Target, a PemK family transcriptional regulator from Bacillales: MNRYQEYIRQCRANASHGEFFFAKFILPNGVPTERPVFVISDDNDKNDVVICVCTKHPPRDDSEFDYAINIRRKEGSLRTNKIYTVEREQLLNPIRYTIDPDDYTEIINKIKNAIRV
Starting binder, an antibody Fv made of a heavy variable domain (VH) and a light variable domain (VL): VH: QVQLVQSGAEVKKPGSSVKVSCKASGGTKRITSTSWVRQAPGQGLEWMGWIFHPLGQTNYAQKFQGRVIITADESSNTAYMELNSLKSEDTAVYYCAKKFYSFYYSGYKFYYKYKEIWGQGTMVTVSS VL: DIVLTQTPLSLPVSLGDQASISCRSSQSNLFSNGERYLHWYLQKPGQSPKLLIYKVSNRESGVPDRFSGSGSGTDFTLKISRVEAEDLGVYFCSQKGYDARLTFGAGTKLELK

Modelled complex:
Amino acid sequence: MNRYQEYIRQCRANASHGEFFFAKFILPNGVPTERPVFVISDDNDKNDVVICVCTKHPPRDDSEFDYAINIRRKEGSLRTNKIYTVEREQLLNPIRYTIDPDDYTEIINKIKNAIRV
Amino acid sequence: QVQLVQSGAEVKKPGSSVKVSCKASGGTKRITSTSWVRQAPGQGLEWMGWIFHPLGQTNYAQKFQGRVIITADESSNTAYMELNSLKSEDTAVYYCAKKFYSFYYSGYKFYYKYKEIWGQGTMVTVSS
Amino acid sequence: DIVLTQTPLSLPVSLGDQASISCRSSQSNLFSNGERYLHWYLQKPGQSPKLLIYKVSNRESGVPDRFSGSGSGTDFTLKISRVEAEDLGVYFCSQKGYDARLTFGAGTKLELK
């Protein structure tokens, strides 16, 4: 394992709230996918993280839960209602993305509303 | 209620460095970022940079890039601003300002209120 | 680099007057979420700045309704409908750019005639 692969392994192990990764997972319909994800869990679980899924598409007009983001200068959206538990090994590489603090606050509020009763 | 307390005034020689602290106490509100803003005597406000607490990510004003280092110790709720290679024109009051949100529930929906609290300021005097 | 130009730099008033302070931005910073991050602060003599108005027109908690903010594009205004002694001090506007960097205007001193 070279230095880059060791770095990536450490990033997976230390992935925490507020970070972006590429990740692989299986959607509820059984379709495998690889997408950017936003880590939302804030616990010390060594095996799993909870994430929200990103898409390359802009926010849908009728969605309360899509939030506009720019990752690597490409417009897309974070879907705050698409929440999954994934294994840390499903995280691929970290995405270098500095979240705007105002965006962060809005995203957290949307996540709260996505899971309210 | 969140309260911010900054470290005490400092007198520094040109070429040295200063590190100002800003500690938050009270309340349980989630603080997302801390900005540092300075004010030279009789002058306006000058933004220096911020730290985004969840990831420790920083963003600096171009004027201070390479001279300022903003850090945080999350276990003590304390942010720091270090300014290197001090000059007489760095004589100013240095403020920290913390942004946070307070969630509330109304009409079967979560909302939030934006809040911003400033520290008392720290006078830094740079003289020979 | 956003430049904020405040006018006037000094605004002499009598108590009970209406006051109007202008802030002009060198750039229209409408974010994709529909927001403009233009804020107003008051710094009273010997005190730290205090947020009054955020995102153009929203009053911070505890700010009297005699304060109002308005504007769009590059032109923004803070109005005080009836100046009280506690309103005296220096008013600053600030704006966040697309690079998440902040800029302050030079300030407007609200002072008695």

Residues are numbered straight along each chain as shown. The site on the target has three parts. One is an exposed stretch, Tyr97 to Asp103, rich in acidic residues. Another is the helical face that follows it, from Tyr104 to Asn113. The third is a set of strand residues around Tyr67 to Asn70, with Glu64, Glu75 and Arg116 nearby. In the starting model, VH covers Pro101, Tyr104 and the helix, and its Lys109 forms a salt bridge with target Glu64. VL reaches the acidic stretch, where its Lys96 pairs with target Asp100 and Asp102.

Everything here is computed, not measured: the structures are modelled, and the effect of each sequence change is inferred from how a structure prediction model judges the interface. Each variant is built on the incumbent, the best design so far, and compared with it.

Describe the predicted binding consequence of the variant carrying VH Gln57Ala and VH Tyr111Glu.
Result: Decline, and a large one; the starting design stays the incumbent. In it, VH Gln57 in CDR-H2 lies against target Thr98, and its side chain hydrogen-bonds to the backbone of target Ile99. VH Tyr111 in CDR-H3 only grazes target Asn109. The variant's placement is too uncertain for new contacts to be read. Alanine has no polar group to replace glutamine's hydrogen bond, which may contribute, but the two mutations are not separated.

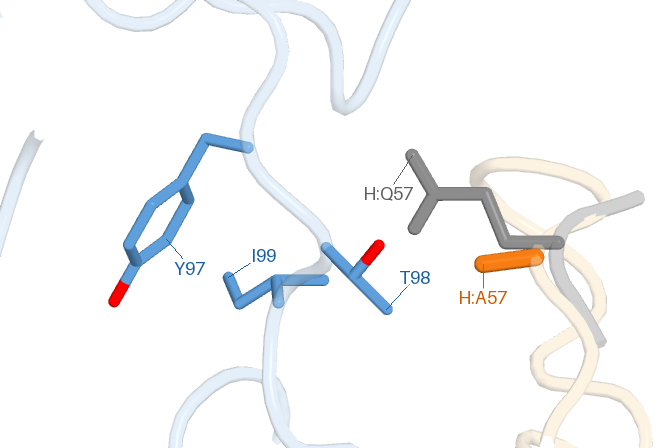
VH Gln57Ala, with the variant laid onto the earlier design's pose: old side chain gray, new one orange, and target residues Tyr97, Thr98 and Ile99 blue. Only one of the repeated predictions is pictured each time, with dashes for its possible hydrogen bonds; the description keeps to bonds found in a majority of the models.

True or false: the variant with VH Lys109Arg and VL Phe31Tyr is predicted to bind the target less tightly than the incumbent does.
Result: False; it is predicted to bind much more tightly, and it becomes the incumbent. VH Arg109 in CDR-H3 keeps the salt bridge with target Glu64 and also lies against target Arg116, despite the like charges there. In CDR-L1, VL Phe31 hardly meets target Asp100, while Tyr31 hydrogen-bonds to it. The whole pose shifts too: VH Ile31 and Leu55 now reach target Tyr104, and VH Tyr101 reaches target Pro101. Tyrosine's added hydroxyl plausibly helps beside an acidic residue, though the gain belongs to the pair.

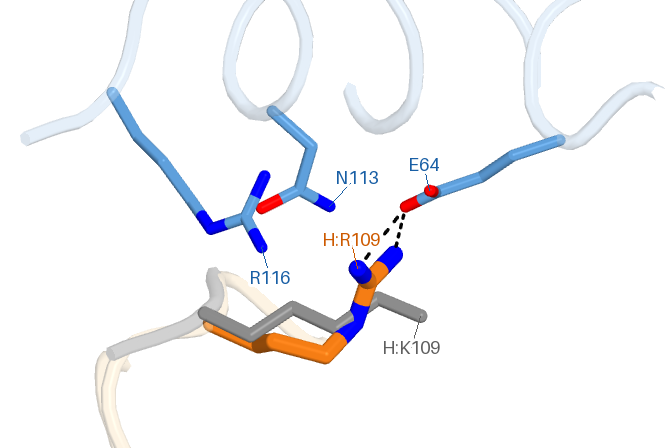
VH Lys109Arg, with target residues Glu64, Asn113 and Arg116.

Do VH Ser33Val, VH Phe110Tyr, VL Asn33Ile and VL Ala100Pro, made together, impair predicted binding?
Result: No, they improve it plainly, and this variant becomes the incumbent. VH residue 33 rests on target Pro101 before and after, and VH residue 110 keeps its backbone hydrogen bonds to target Asn109 and Asn113 and its packing on the helix end. VL residue 33 changes more: asparagine skims target Tyr67 and Glu106, whereas isoleucine settles on target Ala68 and Asn70. VL Pro100 adds target Thr98 to the existing contact with Asp100. Elsewhere, VL Arg36 gains a hydrogen bond to target Tyr67, while VH Phe52 loses target Ile99. A nonpolar side chain probably suits Ala68 better than asparagine does, but no single mutation can claim the gain.

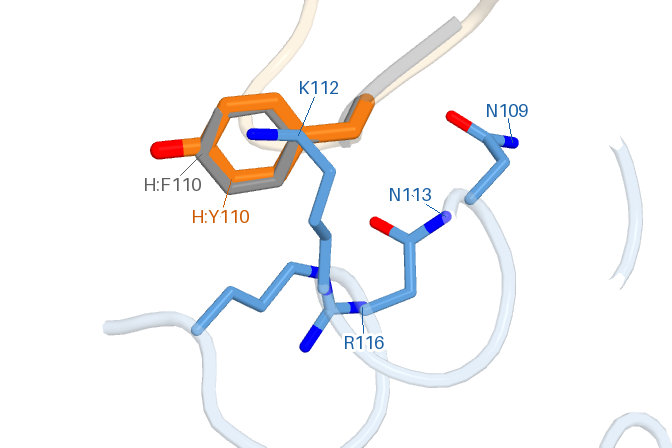
VH Phe110Tyr, with target residues Asn109, Lys112, Asn113 and Arg116.

Does predicted binding survive VH Tyr101Thr, VH Phe103Thr, VH Tyr112Lys and VL Asn29Ser intact?
Result: No, it weakens, and the incumbent stays. In CDR-H3 of the incumbent, VH Tyr101 covers target Pro101, Asp102 and Thr105, and hydrogen-bonds to Asp102. VH Phe103 lies along the target helix from Thr105 to Lys112. Thr101 retains only a faint touch on Thr105, and Thr103 has no lasting contact. VH Lys112 keeps Thr105 and Asn109 but loses the hydrogen bond to target Glu106. VL residue 29 only brushes target Glu75 either way. The likeliest reason is that threonine is too small to replace the aromatic surface, though the mutations came together.

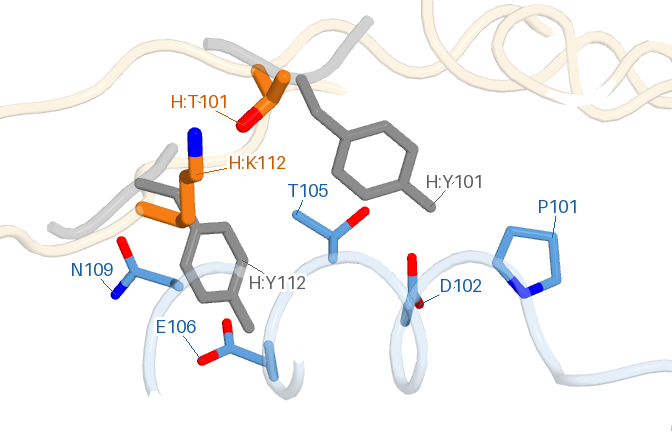
VH Tyr112Lys and VH Tyr101Thr, with target residues Pro101, Asp102, Thr105, Glu106 and Asn109.

Is the pairing of VH Leu55Asp with VL Leu30Tyr harmful or helpful to the modelled complex with the target?
Result: Harmful, by a wide margin in the prediction, so the incumbent stays. VH Leu55, in CDR-H2, nestles against target His17, Gly18 and Tyr104; Asp55 holds none of them. Over in CDR-L1, VL Tyr30 keeps target Glu75 and adds Pro58, Ala68 and Gly76. More contact on the VL side therefore does not rescue the design. A plausible reason is that a small charged side chain cannot replace leucine's nonpolar packing, although the pair is not tested separately.

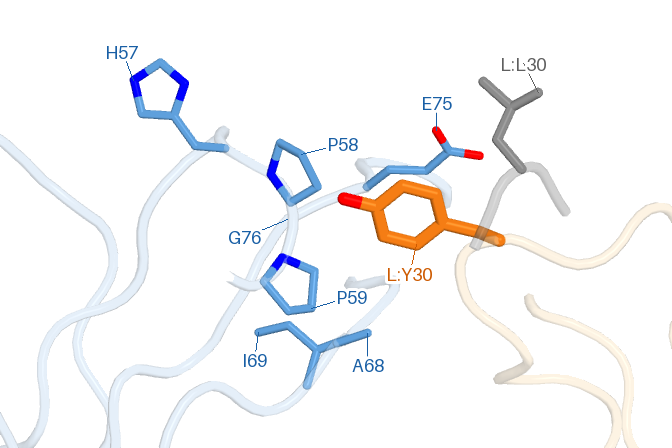
VL Leu30Tyr, with target residues His57, Pro58, Pro59, Ala68, Ile69, Glu75 and Gly76.

What is the predicted binding consequence of combining VH Phe52Met, VH Leu55Lys, VL Leu30Met and VL Lys96Tyr?
Result: Decline, again large; the incumbent stays. It has VH Phe52 on target Pro101 and Tyr104, VH Leu55 on His17, Gly18 and Tyr104, and VL Leu30 on Glu75. VL Lys96, in CDR-L3, forms salt bridges with target Asp100 and Asp102. The new complex is not placed reliably, so the replacements' contacts remain unknown. Tyrosine lacks the positive charge that lysine offers those two aspartates, which may be part of the loss.

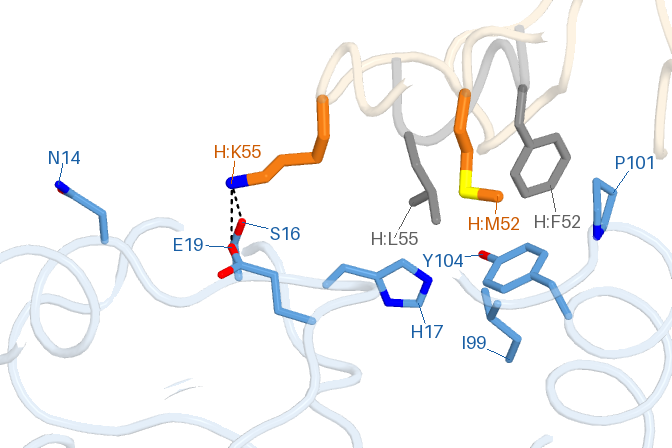
VH Leu55Lys and VH Phe52Met, with target residues Asn14, Ser16, His17, Glu19, Ile99, Pro101 and Tyr104.

True or false: with VH Val33Ser, VH Tyr108Gly, VH Tyr110Leu and VL Tyr31Phe, the variant is predicted to bind less tightly than the incumbent.
Result: True, it is predicted to bind less tightly, and the incumbent stays. VH Ser33 still touches target Pro101. VH Tyr108 gives up its backbone hydrogen bond to target Arg116 when it becomes glycine, which merely grazes that residue. VH Leu110 keeps the backbone hydrogen bonds to Asn109 and Asn113, but its packing shrinks to Lys112. VL Phe31 actually gains target Ala68 and Gly76. The contacts show losses and gains together and do not settle which mutation matters.

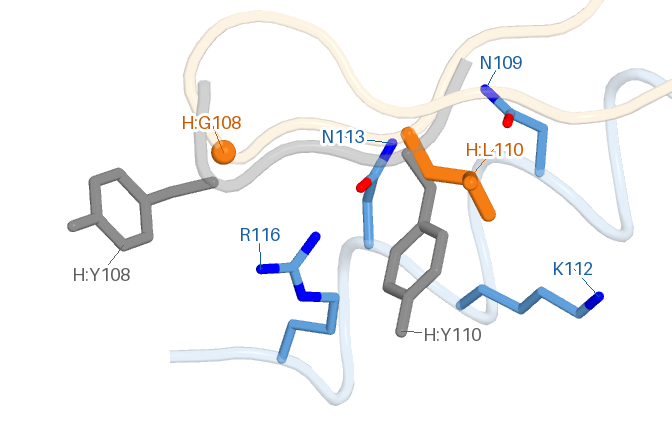
VH Tyr110Leu and VH Tyr108Gly, with target residues Asn109, Lys112, Asn113 and Arg116.

Does the combination of VH Leu55Phe, VH Tyr101Asn, VH Phe103Tyr and VH Tyr111Pro impair predicted binding?
Result: Yes, severely, and the incumbent stays. VH Phe55 keeps target His17 and Tyr104 but loses Gly18. VH Asn101 holds only Thr105, giving up Pro101 and both hydrogen bonds to Asp102. VH Tyr103 is left skimming Asn109 and Lys112, and Pro111 makes no lasting contact. A new salt bridge between VL Lys55 and target Glu106 does not compensate. Asparagine offers less surface than tyrosine, a likely contributor at 101, but the share of each mutation is unknown.

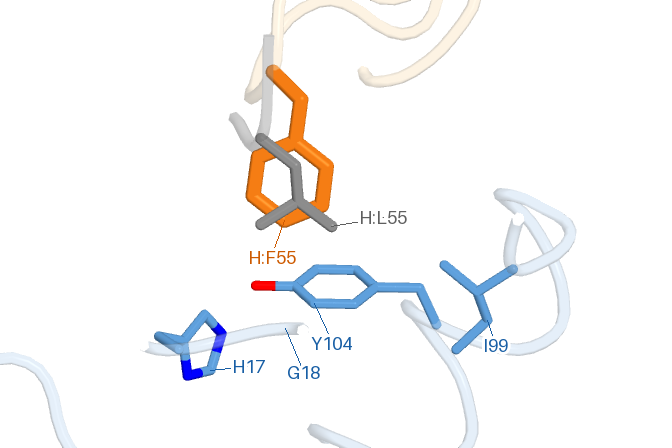
VH Leu55Phe, with target residues His17, Gly18, Ile99 and Tyr104.

Does predicted binding survive VH Phe52Leu, VH Arg109Glu, VH Tyr111Thr and VL Arg36Trp intact?
Result: No, it weakens greatly, and the incumbent stays. Two of the replaced residues are charged anchors: VH Arg109 pairs with target Glu64, and VL Arg36 pairs with target Asp103 while also hydrogen-bonding to Tyr67 and to the backbone of Ala68. VH Phe52 covers Pro101 and Tyr104. No dependable arrangement emerges for the variant. Glutamate at 109 would bring a negative charge toward the target's own Glu64, so repulsion is a reasonable suspect, not a proven cause.

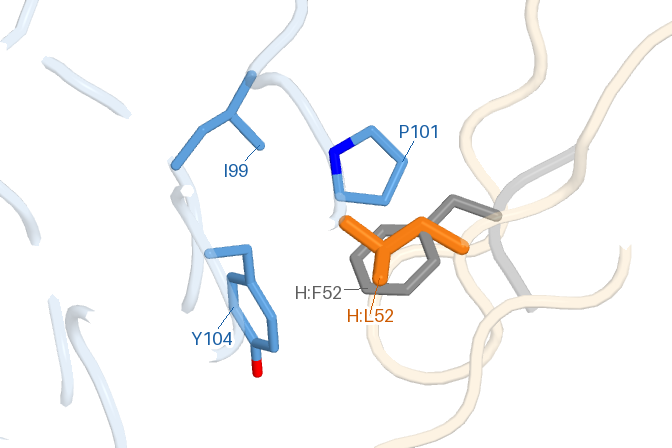
VH Phe52Leu, with target residues Ile99, Pro101 and Tyr104.

Is the set VH Lys99Phe, VH Phe103Trp, VL Tyr31Phe and VL Arg36Leu harmful or helpful to the modelled complex?
Result: Harmful, strongly so in the prediction; the incumbent stays. VH Trp103 keeps every helix contact that Phe103 makes: Thr105, Ile108, Asn109 and Lys112. The losses lie elsewhere. VH Lys99 has a salt bridge with target Asp102, and VL Arg36 has one with target Asp103; Phe99 and Leu36 make no lasting contact. VL Phe31 drops from packing on Pro58 and Glu75 to grazing Asp100 and Asp103. Removing two positive charges from an acidic patch is the likely problem, though the set is untested in parts.

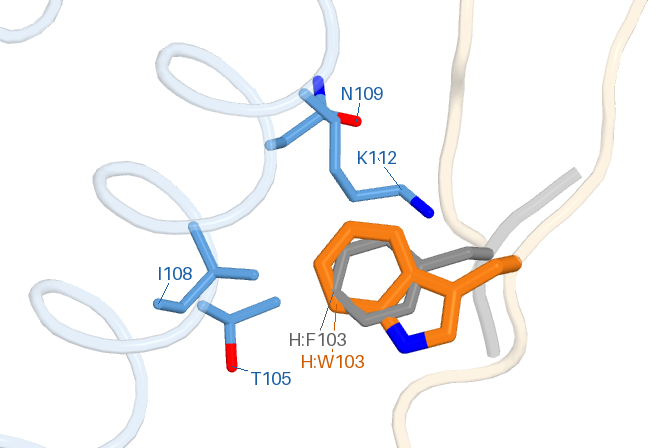
VH Phe103Trp, with target residues Thr105, Ile108, Asn109 and Lys112.

What do VL Asn29Tyr, VL Tyr31Arg, VL Tyr37Ile and VL Tyr98Leu do to predicted binding?
Result: Nothing; it is about the same, and the incumbent stays. Yet contacts disappear. VL Arg31 and Tyr29 hold no target residue, and Ile37 gives up the hydrogen bond to target Asp103, keeping a faint touch on Asp100. VL Leu98 stays on Asn70 but leaves Arg73, and the neighboring VL Asp99 loses its salt bridge with Arg73. The only listed gain is VH Ile31 on target Tyr104. The contacts alone do not explain why the prediction holds steady.

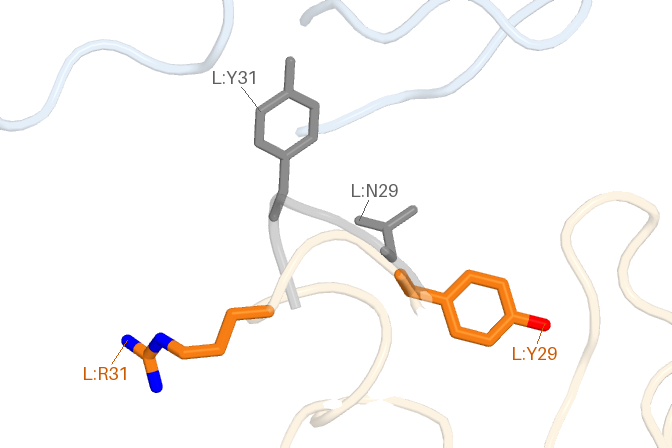
VL Tyr31Arg and VL Asn29Tyr, with the old binder laid onto the new pose; no target residue is close enough to be drawn.

True or false: the variant with VH Tyr108Gly, VH Tyr110Leu, VH Tyr111Asn and VL Ile33Val is predicted to bind less tightly than the incumbent.
Result: False; predicted binding is roughly equal, and the incumbent stays. VH Gly108 keeps the backbone hydrogen bond to target Arg116, and Leu110 keeps those to Asn109 and Asn113, though it packs only on Lys112. VH Asn111 grazes Asn109 just as tyrosine does. VL Val33 stays on Ala68 and Asn70. Hydrogen bonds made by the binder's backbone can outlast a side-chain change, which fits this tolerance.

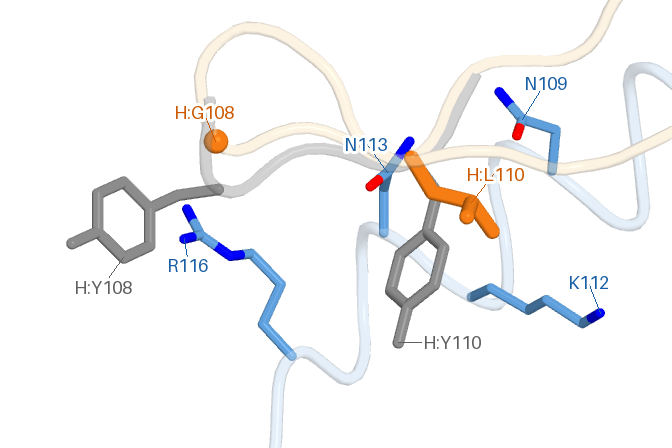
VH Tyr110Leu and VH Tyr108Gly, with target residues Asn109, Lys112, Asn113 and Arg116.

Do VH Pro54Lys and VL Tyr37Arg impair predicted binding?
Result: No; it is left about the same, and the incumbent stays. VH Lys54 gains packing on target Tyr104, where Pro54 has no steady partner, but VH Leu55 loses His17. VL Tyr37 packs on target Asp100 and Asp103 and hydrogen-bonds to Asp103; Arg37 packs on Asp100 and forms salt bridges with both. Arginine's positive charge suits these acids, which may offset what tyrosine provided.

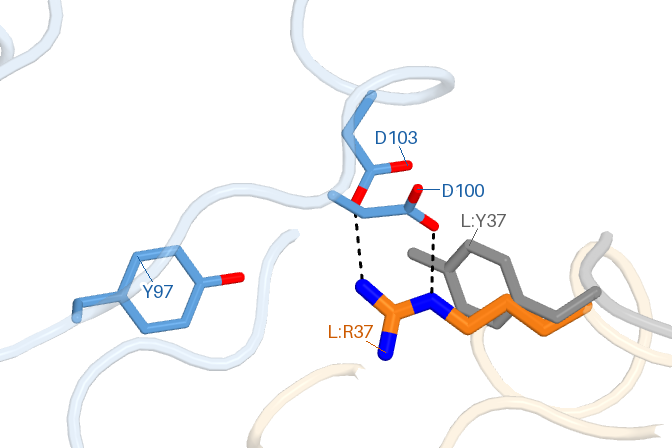
VL Tyr37Arg, with target residues Tyr97, Asp100 and Asp103.

Does predicted binding survive VH Leu55Arg, VH Tyr101Leu, VH Tyr110Ser and VL Tyr98Gly intact?
Result: No, it falls sharply, and the incumbent stays. At stake are VH Leu55 on His17, Gly18 and Tyr104, VH Tyr101 with its hydrogen bonds to Asp102, VH Tyr110 on the helix end, and VL Tyr98 on Asn70 and Arg73. The variant has no reliable pose, so its contacts cannot be compared. Leucine at 101 lacks a polar group for those hydrogen bonds, one possible factor among four mutations.

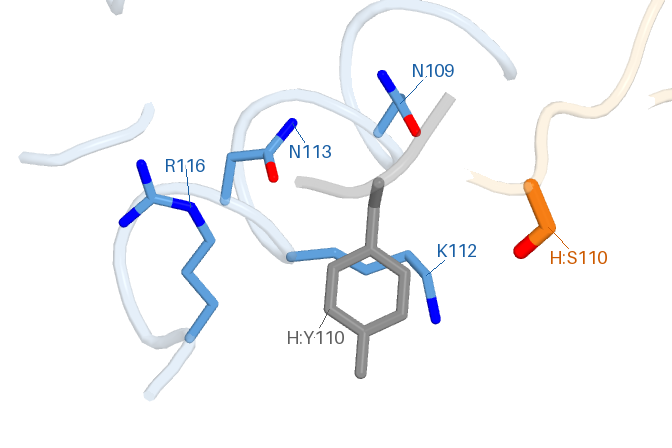
VH Tyr110Ser, with the variant laid onto the earlier design's pose and target residues Asn109, Lys112, Asn113 and Arg116.

The best design overall is the one carrying VH Lys109Arg, Ser33Val and Phe110Tyr with VL Phe31Tyr, Asn33Ile and Ala100Pro, predicted to bind far better than the start: VH: QVQLVQSGAEVKKPGSSVKVSCKASGGTKRITVTSWVRQAPGQGLEWMGWIFHPLGQTNYAQKFQGRVIITADESSNTAYMELNSLKSEDTAVYYCAKKFYSFYYSGYRYYYKYKEIWGQGTMVTVSS VL: DIVLTQTPLSLPVSLGDQASISCRSSQSNLYSIGERYLHWYLQKPGQSPKLLIYKVSNRESGVPDRFSGSGSGTDFTLKISRVEAEDLGVYFCSQKGYDPRLTFGAGTKLELK

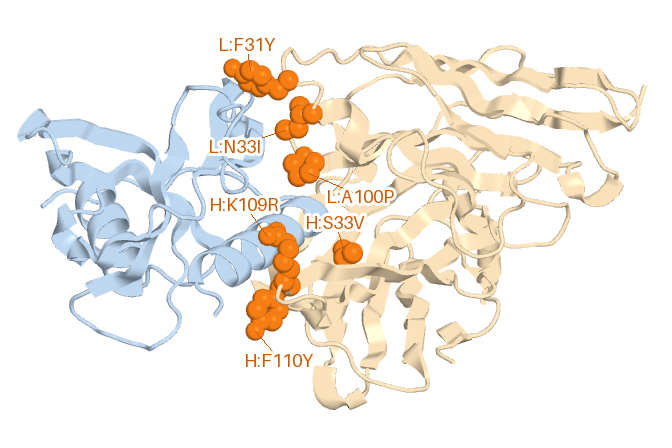
The whole final complex, with the target pale blue, the binder pale orange, and the side chains that differ from the start shown as orange spheres.

What does this target want from a binder? The predictions favor positive charge facing its acidic stretch: VH Lys99, VL Arg36 and VL Lys96 pair with Asp100, Asp102 and Asp103, and every variant that removes one of them falls far behind. They also favor a positive residue at VH 109 opposite Glu64, with arginine in the best design and glutamate best avoided.

Around Pro101, Tyr104 and the helix, they favor nonpolar and aromatic surface. Keep leucine at VH 55: aspartate, lysine, arginine and phenylalanine all appear in variants that do far worse. Keep phenylalanine at VH 52, since methionine and leucine share that fate. Tyrosine at VH 101 combines packing with hydrogen bonds, and an aromatic at VH 103 covers the helix, although keeping those helix contacts does not by itself save a design. Since these changes always came with others, each is a caution, not a proven rule.

Other positions look more forgiving. VL 33 accepts isoleucine or valine against Ala68. VL 37 accepts arginine, and isoleucine in one combination. Glycine at VH 108 and leucine at VH 110 are tolerated together in one variant but accompany a loss in another, so their neighbors may matter. The predictions favor securing the charged pairs and the nonpolar core first, and exploring these looser positions afterward.